Side-chain changes in an antibody Fv directed at a Bacteroidales XRE family regulator

The target is an XRE family transcriptional regulator from Bacteroidales, possibly a single domain of it, and the binder is an antibody Fv. Structures and outcomes alike are computed, with no assay behind them.

Target sequence: MTITQDGINITKRFFEAIEILRLDKYIRGVQTFTRNHGINYWNMMTIRKEPDKHILKPEYILWLCDDYNISLEWIMNGNGMFYKSKHNHD

Starting design: VH: EVQLVESGGGLVQPGGSLRLSCAASGYTSSSQFANWVRQAPGKGLEWVGDIHPEEGTPNYNQNFKDRFTISRDKSKNTAYLQMNSLRAEDTAVYYCARDPPEDEGQEALAYWGQGTLVTVSS VL: DIQMTQSPSSLSASVGDRVTITCRASESISKRRNNDLNWFQQKPGKAPKLLIYSADNLQSGVPSRFSGSGSGTDFTLTISSLQPEDFATYYCHQNPIYPGAFGQGTKVEIK

This is the structural model for those sequences.
Amino acid sequence: MTITQDGINITKRFFEAIEILRLDKYIRGVQTFTRNHGINYWNMMTIRKEPDKHILKPEYILWLCDDYNISLEWIMNGNGMFYKSKHNHD
Amino acid sequence: EVQLVESGGGLVQPGGSLRLSCAASGYTSSSQFANWVRQAPGKGLEWVGDIHPEEGTPNYNQNFKDRFTISRDKSKNTAYLQMNSLRAEDTAVYYCARDPPEDEGQEALAYWGQGTLVTVSS
Amino acid sequence: DIQMTQSPSSLSASVGDRVTITCRASESISKRRNNDLNWFQQKPGKAPKLLIYSADNLQSGVPSRFSGSGSGTDFTLTISSLQPEDFATYYCHQNPIYPGAFGQGTKVEIK
Repeated sequence: MTITQDGINITKRFFEAIEILRLDKYIRGVQTFTRNHGINYWNMMTIRKEPDKHILKPEYILWLCDDYNISLEWIMNGNGMFYKSKHNHD
Repeated sequence: EVQLVESGGGLVQPGGSLRLSCAASGYTSSSQFANWVRQAPGKGLEWVGDIHPEEGTPNYNQNFKDRFTISRDKSKNTAYLQMNSLRAEDTAVYYCARDPPEDEGQEALAYWGQGTLVTVSS
Repeated sequence: DIQMTQSPSSLSASVGDRVTITCRASESISKRRNNDLNWFQQKPGKAPKLLIYSADNLQSGVPSRFSGSGSGTDFTLTISSLQPEDFATYYCHQNPIYPGAFGQGTKVEIK
């Protein structure tokens, strides 16, 4: 029922990642991600607005990291570098 | 049906300013980026920038960032292009273009207005 | 910034001909999982019209003689049987890697 502080922080880092990608000029905004994956834009905005009430689906984290070479550890823990090394993944 | 209407074009002297508007209708939500694209006479298309009308965050082609400002009025579903310090090379037809509605496909410039002519001449 | 280079810059063809236009990106645009390459048709005095999105998807209302293909850096628009109404300039466009970039255009003239 109640989303923990860890869950809230993971969701906040997910949206921080979206902003980093926008500033790095990889995407125009969250809409780029939601349309690429068939995710309803307004449902995603509800999660962003109320991270204590709405769970971010784990596959969204996986997809964002795979799409843009983002460190999963950074999203989950806030640790390490934002982008993975230059080695290929998946 | 989605319809885009540009306005605000005209003749202006070098160093002048103009504000273009793009009113959108036929969208059920404001989740689509509004884009400005220009075309100088006899030339190709050049992306100027965009704005998400719900979030209000603009993105710019760096060639225009210091002189052009993109904004929007969410309640009117209207995007604006404020052009300052205009130069002769800014003479072009300015189009607005938008992505399709969320349920009609990917981010692509599916809908275009007819354009508005800006002429910068001394 | 990503540069989009089209070829040819112009061509002349007869009704019924198969026409191929290419677009090359200065770096791969498929590996970034952003919006892929789009193709537009523009007739004189008119706004551009979207034909193909995401490299190979036909936009609603566009005739099936238009098709797109390609990945990475090399993309192709094909018109399988040129019609008189296909006289136009064609542009490729990548989006949303910034700045969004159009190719310089390919003018198709009907003999």

Residues are numbered sequentially along each chain, not by an antibody scheme. In the starting design, heavy-chain Asp50, Asp99 and Glu107 form salt bridges with target Arg28, while the CDR-H3 backbone hydrogen-bonds to target Arg35. CDR-H1 and CDR-H2 lie against target Gln31, Tyr41 and Trp42, and CDR-H2 also reaches target Arg22 and Arg48. The light chain meets the target's Lys25 to Arg28 loop and its Asp67.

1. Heavy-chain p.Phe33Leu, in CDR-H1, is predicted to bind better than the starting design. Leucine packs against target Arg28 and Gln31 just as phenylalanine does, while heavy-chain Glu107 trades its Arg28 salt bridge for a hydrogen bond to Gln31. The contacts do not clearly explain the gain. This variant becomes the running best.

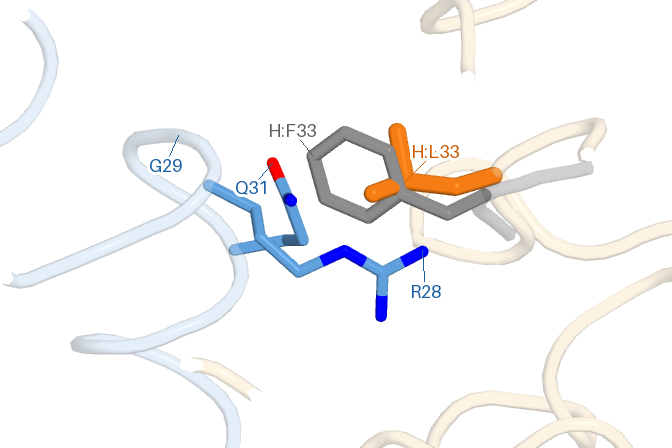
Heavy-chain p.Phe33Leu beside target Arg28, Gly29 and Gln31, with the old side chain gray, the new one orange and target residues blue. Here and below, any dashes link polar atoms that lie close in one sampled model; the description keeps to bonds found in a majority of the models.

2. The heavy-chain p.Glu102Pro form, altered in CDR-H3, is expected to perform worse than the running best. Proline still rests on target Tyr41 but lacks glutamate's charge and its hydrogen bond to that residue's backbone. Heavy-chain Asp99 and Pro101 also lose their bonds to target Arg28 and Arg35, respectively, suggesting a disturbed loop.

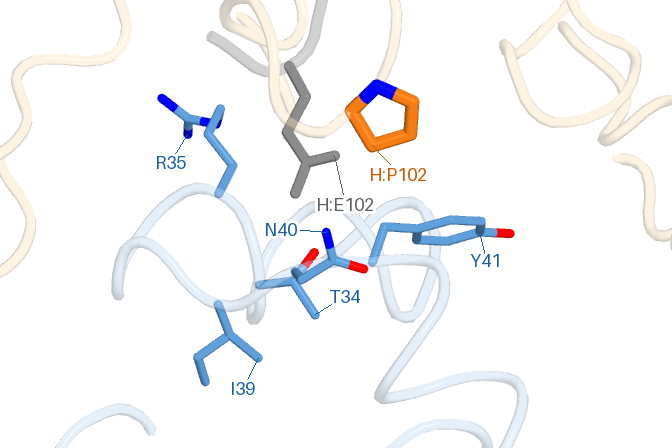
Heavy-chain p.Glu102Pro with target Arg35, Asn40 and Tyr41.

3. Per the model, heavy-chain p.Ser31Leu, in CDR-H1, probably leaves affinity about the same. A backbone hydrogen bond to target Arg35 gives way to packing on target Tyr41 and Trp42, and heavy-chain His52 loses its bond to Tyr41. Hydrophobic gains may offset polar losses, and serine stays.

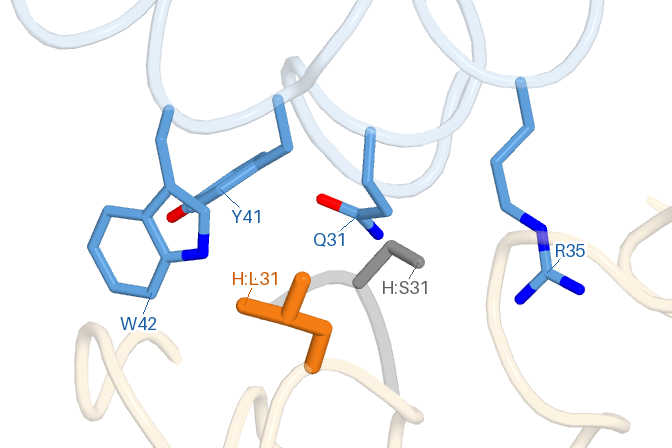
Heavy-chain p.Ser31Leu with target Arg35, Tyr41 and Trp42.

4. With heavy-chain p.Ser30Thr + p.Leu33Tyr applied in CDR-H1, predicted binding is greatly enhanced. Tyrosine keeps the packing on target Arg28 and adds hydrogen bonds to the backbone of Arg28 and Gly29, which leucine's side chain cannot make. Threonine only grazes target Trp42, where serine packs, and heavy-chain Ser31 and His52 gain bonds to target Gln31. The tyrosine hydroxyl is a plausible cause, but neither change is isolated. Both are carried forward.

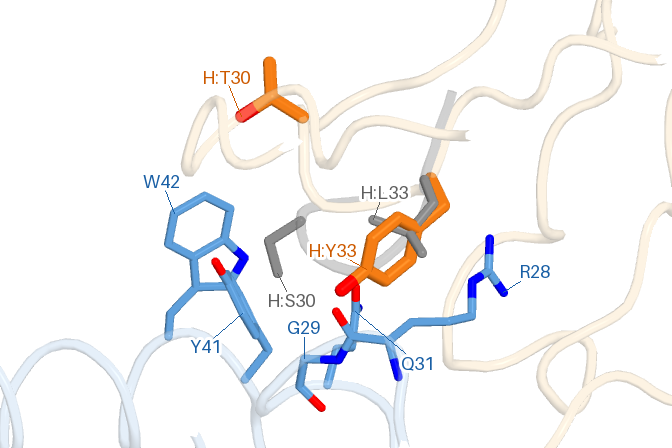
Heavy-chain p.Ser30Thr + p.Leu33Tyr with target Arg28, Gly29, Gln31 and Trp42.

5. On this new background, the computed consequence of heavy-chain p.Glu102Pro is a loss of affinity. Proline adds target Gln31 to the existing packing on Tyr41, but heavy-chain Pro100 loses its backbone bond to target Arg35, and heavy-chain Glu55 its salt bridge to target Arg48. The extra packing apparently cannot compensate.

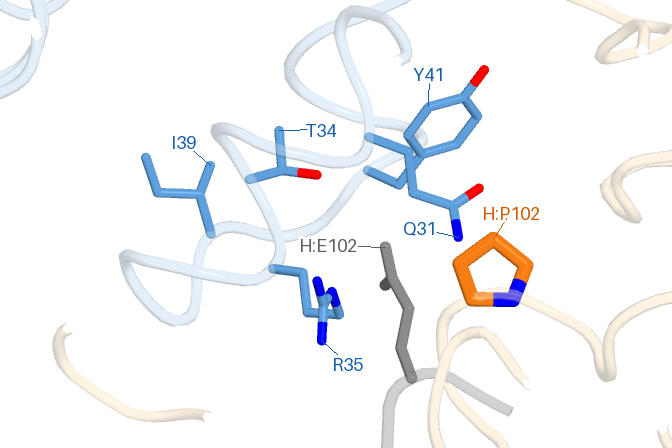
Heavy-chain p.Glu102Pro with target Gln31, Arg35 and Tyr41.

6. Relative to the running best, heavy-chain p.Tyr33Arg + p.Asp50Thr is predicted to strongly disfavor complex formation. Arginine gives up tyrosine's bonds to the target backbone and brings a positive charge close to target Arg28. Threonine, in CDR-H2, forfeits aspartate's salt bridge to that residue, and the bridge from heavy-chain Asp99 also disappears. Together the changes probably spoil an acidic pocket suited to the target's arginine.

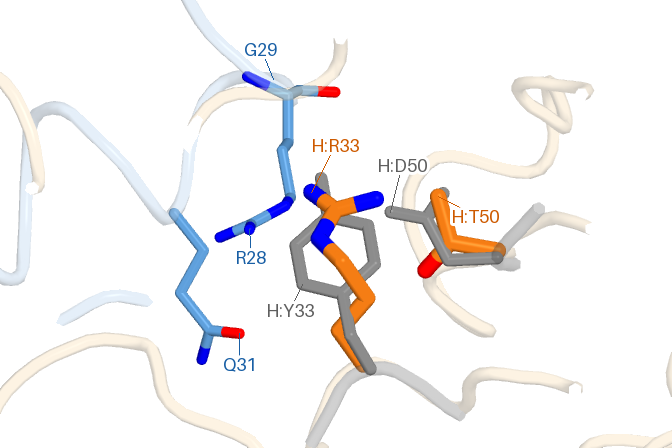
Heavy-chain p.Tyr33Arg + p.Asp50Thr with target Arg28, Gly29 and Gln31.

7. The light-chain p.Arg33Met + p.Ile97Asp variant is judged far worse in predicted binding. In CDR-L1, methionine packs on target Asn36, His37 and Asp67, whereas arginine has no stable contact in the running best. In CDR-L3, isoleucine brushes target Lys25, and aspartate only skims Lys25 through Arg28. These contacts leave the loss unexplained, although both changes make the binder more negative, which might matter near target Asp67.

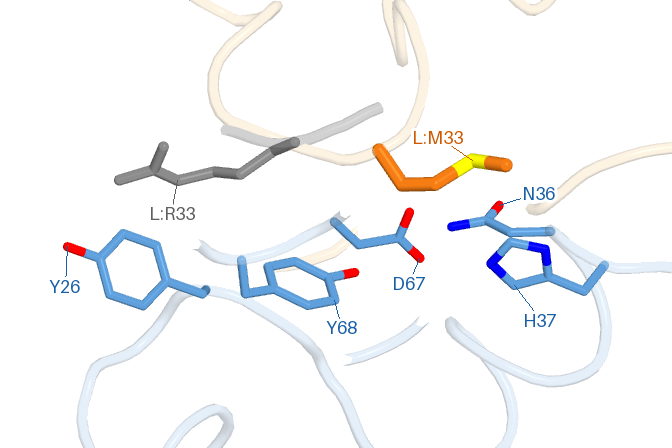
Light-chain p.Arg33Met with target Asn36, His37 and Asp67.

8. Against the target, the heavy-chain p.Glu102Tyr + light-chain p.Asn34Ile form is expected to perform far worse. Tyrosine extends the packing from target Tyr41 to Gln31, Thr34 and Arg35, and bonds to the backbone of Thr34 and Ile39. Isoleucine, in CDR-L1, replaces a hydrogen bond to target Asn36 with packing. Heavy-chain Pro100 and Glu107 lose their bonds to target Arg35 and Thr32, respectively, so the ring may displace its neighbors, though either change could be responsible.

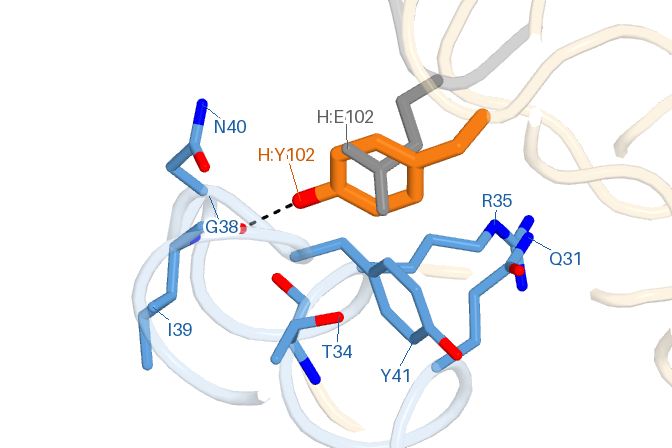
Heavy-chain p.Glu102Tyr with target Gln31, Thr34, Arg35, Ile39 and Tyr41.

9. Per the model, heavy-chain p.Pro100Ala + light-chain p.Asn34Asp probably lowers affinity. Alanine retains proline's backbone bond to target Arg35, but aspartate loses asparagine's bond to target Asn36. Heavy-chain Gly105 loses its bond to Arg35, and Glu107 lets go of target Thr32. A more flexible CDR-H3, the missing amide, or both could account for this.

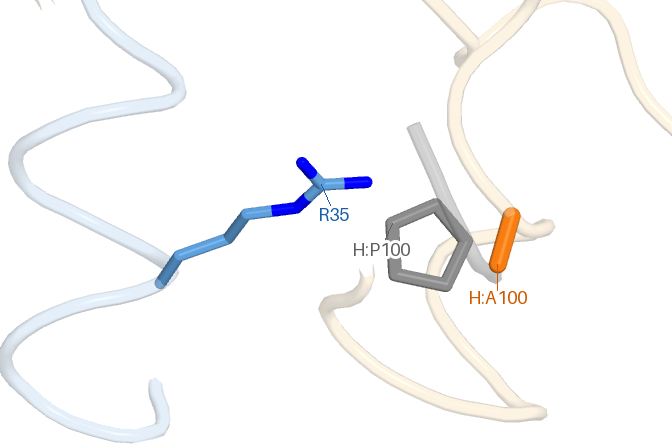
Heavy-chain p.Pro100Ala with target Arg35.

10. With heavy-chain p.His52Tyr + p.Asn59Asp applied in CDR-H2, computed binding is greatly reduced. Tyrosine packs on target Gln31 and Tyr41 and bonds to Tyr41, where histidine bonds to Gln31. Aspartate keeps neither of asparagine's hydrogen bonds, to target Arg22 and the Arg28 backbone. Unlike an amide, a carboxylate cannot donate to a backbone carbonyl, which may contribute, but the two changes are not separated.

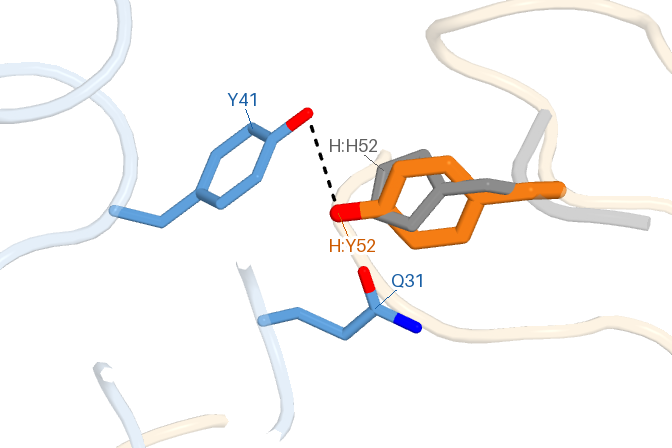
Heavy-chain p.His52Tyr with target Gln31 and Tyr41.

11. For heavy-chain p.Asn59Lys, the predicted consequence is a large loss of affinity. Lysine makes neither of asparagine's bonds and scarcely reaches target Arg22, while heavy-chain Tyr33 loses its bond to target Gly29. As both aspartate and lysine abandon the same bonds, this position seems to suit a short, neutral amide.

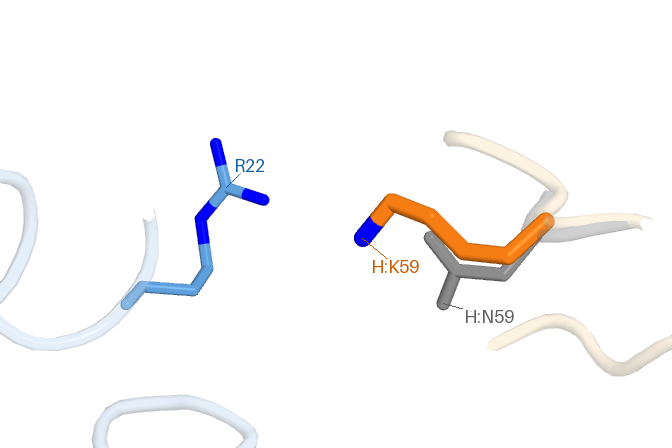
Heavy-chain p.Asn59Lys with target Arg22, the old binder laid onto the new pose.

12. Heavy-chain p.Glu102Gln seems, in the model, to strongly disfavor complex formation. Glutamine leaves target Tyr41 to pack on Arg35 and bond to the backbone of Thr34 and Ile39, and heavy-chain Glu55 loses its salt bridge to target Arg48. Glutamine is nearly glutamate's shape, and every replacement tried here is neutral, so the negative charge probably matters on this arginine-rich surface.

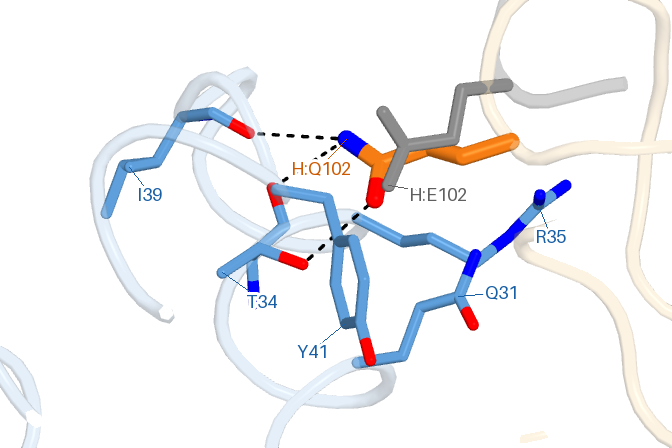
Heavy-chain p.Glu102Gln with target Thr34, Arg35, Ile39 and Tyr41.

13. The light-chain p.Tyr98Ile variant, in CDR-L3, is judged better in predicted binding. Isoleucine preserves the packing on target Lys25 and adds a backbone-to-backbone hydrogen bond with it, present in the starting design but absent from the running best. Light-chain Lys31 also gains packing on target Tyr68. The smaller, branched side chain may help the two backbones meet. This variant becomes the running best.

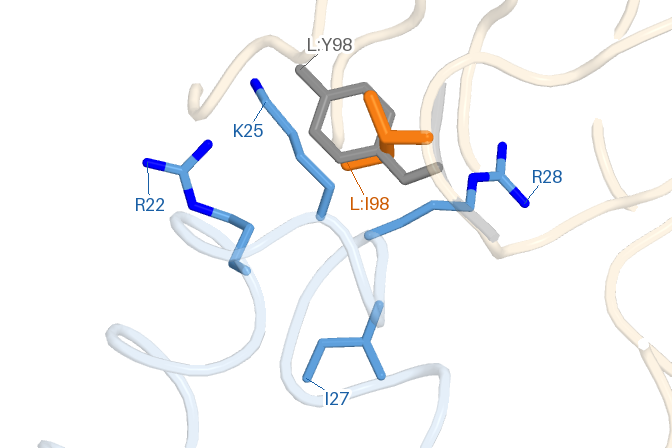
Light-chain p.Tyr98Ile with target Lys25, Ile27 and Arg28.

14. The heavy-chain p.Tyr33Lys form is expected to perform worse than the running best. Lysine keeps the packing and backbone bond at target Arg28 and adds packing on Gln31, but loses the bond to Gly29 and places a like charge beside Arg28. Together with the arginine variant, this suggests that a cation is unwelcome here.

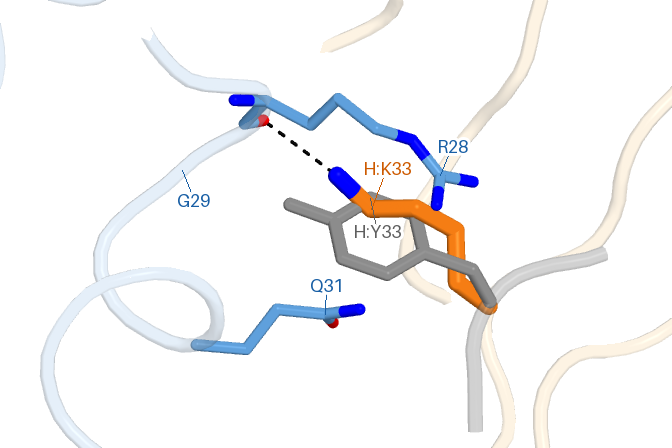
Heavy-chain p.Tyr33Lys with target Arg28, Gly29 and Gln31.

15. Per the model, heavy-chain p.Glu102Pro + light-chain p.Lys31Ile probably lowers affinity. Isoleucine, in CDR-L1, extends lysine's packing on target Tyr68 to Asp67. Proline gains packing on target Gln31 but drops the bond to the Tyr41 backbone, and heavy-chain Pro100, Pro101 and Gly105 all lose their bonds to target Arg35. This resembles the earlier proline variants, leaving the isoleucine's own effect unknown.

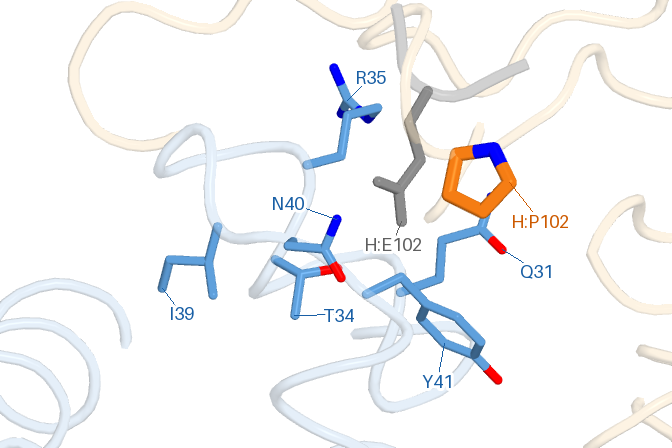
Heavy-chain p.Glu102Pro with target Gln31, Arg35 and Tyr41.

16. With heavy-chain p.Glu55Trp applied in CDR-H2, predicted binding is greatly reduced. Tryptophan still bonds to target Tyr41 and packs on Met45, but it loses the packing on Tyr41 and the salt bridge to target Arg48. Some CDR-H3 bonds to target Arg35 also vanish. A bulky, neutral ring appears to be a poor substitute for the charge pair.

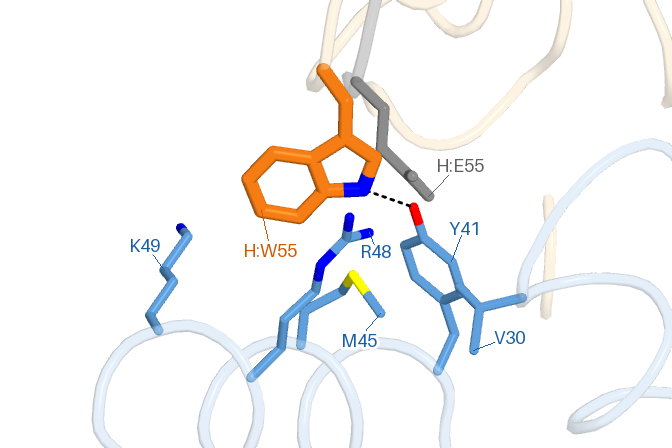
Heavy-chain p.Glu55Trp with target Tyr41, Met45 and Arg48.

17. For light-chain p.Gly100Leu, in CDR-L3, the computed result is essentially no difference in binding. Leucine packs on target Arg28, where glycine has no lasting contact, but light-chain Asn95 stops doing so and heavy-chain Gln106 loses its bond to the target Arg35 backbone. One contact seems merely to replace another, and glycine stays.

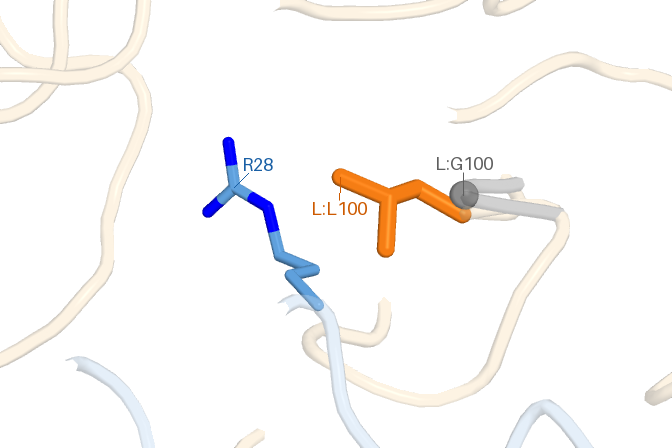
Light-chain p.Gly100Leu with target Arg28.

18. Relative to the running best, light-chain p.Arg32Asp, in CDR-L1, is predicted to leave complex formation about unchanged. Arginine's salt bridges to target Asp66 and Asp67 disappear, and aspartate sits near the like charge of Asp67. The contacts do not explain this tolerance, though such bridges may be worth little if exposed to solvent. Arginine is retained.

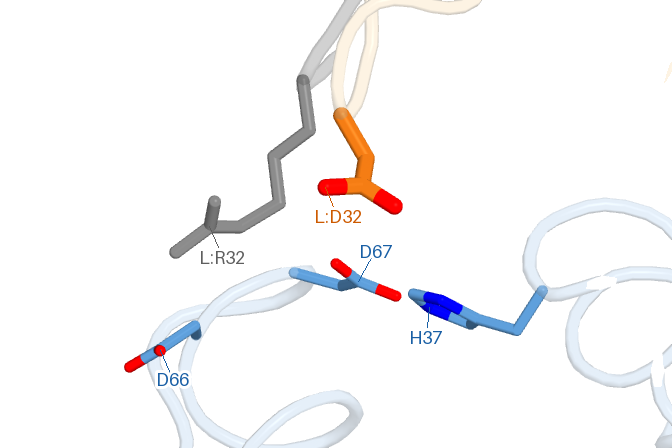
Light-chain p.Arg32Asp with target His37, Asp66 and Asp67.

The best design overall is variant 13, which differs from the start by heavy-chain p.Ser30Thr + p.Phe33Tyr and light-chain p.Tyr98Ile. It is predicted to bind far better than the starting design, with a confidently modelled interface.

Final design: VH: EVQLVESGGGLVQPGGSLRLSCAASGYTSTSQYANWVRQAPGKGLEWVGDIHPEEGTPNYNQNFKDRFTISRDKSKNTAYLQMNSLRAEDTAVYYCARDPPEDEGQEALAYWGQGTLVTVSS VL: DIQMTQSPSSLSASVGDRVTITCRASESISKRRNNDLNWFQQKPGKAPKLLIYSADNLQSGVPSRFSGSGSGTDFTLTISSLQPEDFATYYCHQNPIIPGAFGQGTKVEIK

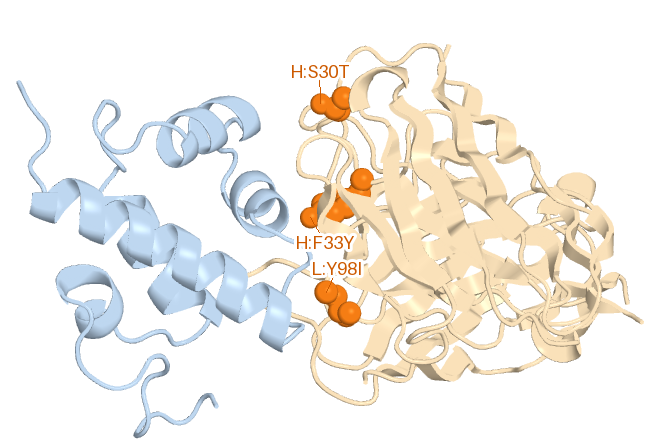
The whole final complex, with the target pale blue, the binder pale orange and side chains that differ from the start as orange spheres.

The predictions favor a binder that surrounds target Arg28 with acids, here heavy-chain Asp50, Asp99 and Glu107, and meets the neighboring target backbone with neutral hydrogen-bonding side chains. These are heavy-chain Tyr33, which arrives together with Thr30, and heavy-chain Asn59, which also holds target Arg22. They favor glutamate at heavy-chain position 55, opposite target Arg48, and at position 102, against target Tyr41, in a CDR-H3 whose backbone stays bonded to target Arg35. At light-chain position 98, beside target Lys25, isoleucine is preferred to tyrosine.

The predictions disfavor positive charge at heavy-chain positions 33 and 59, and neutral replacements for either glutamate, even those that add contacts. Heavy-chain position 31 and light-chain positions 32 and 100 tolerate the changes tried, without predicted benefit. Extra packing alone seems to earn little against this target, whereas the acids facing its arginines and the hydrogen bonds to its backbone appear to carry the interface.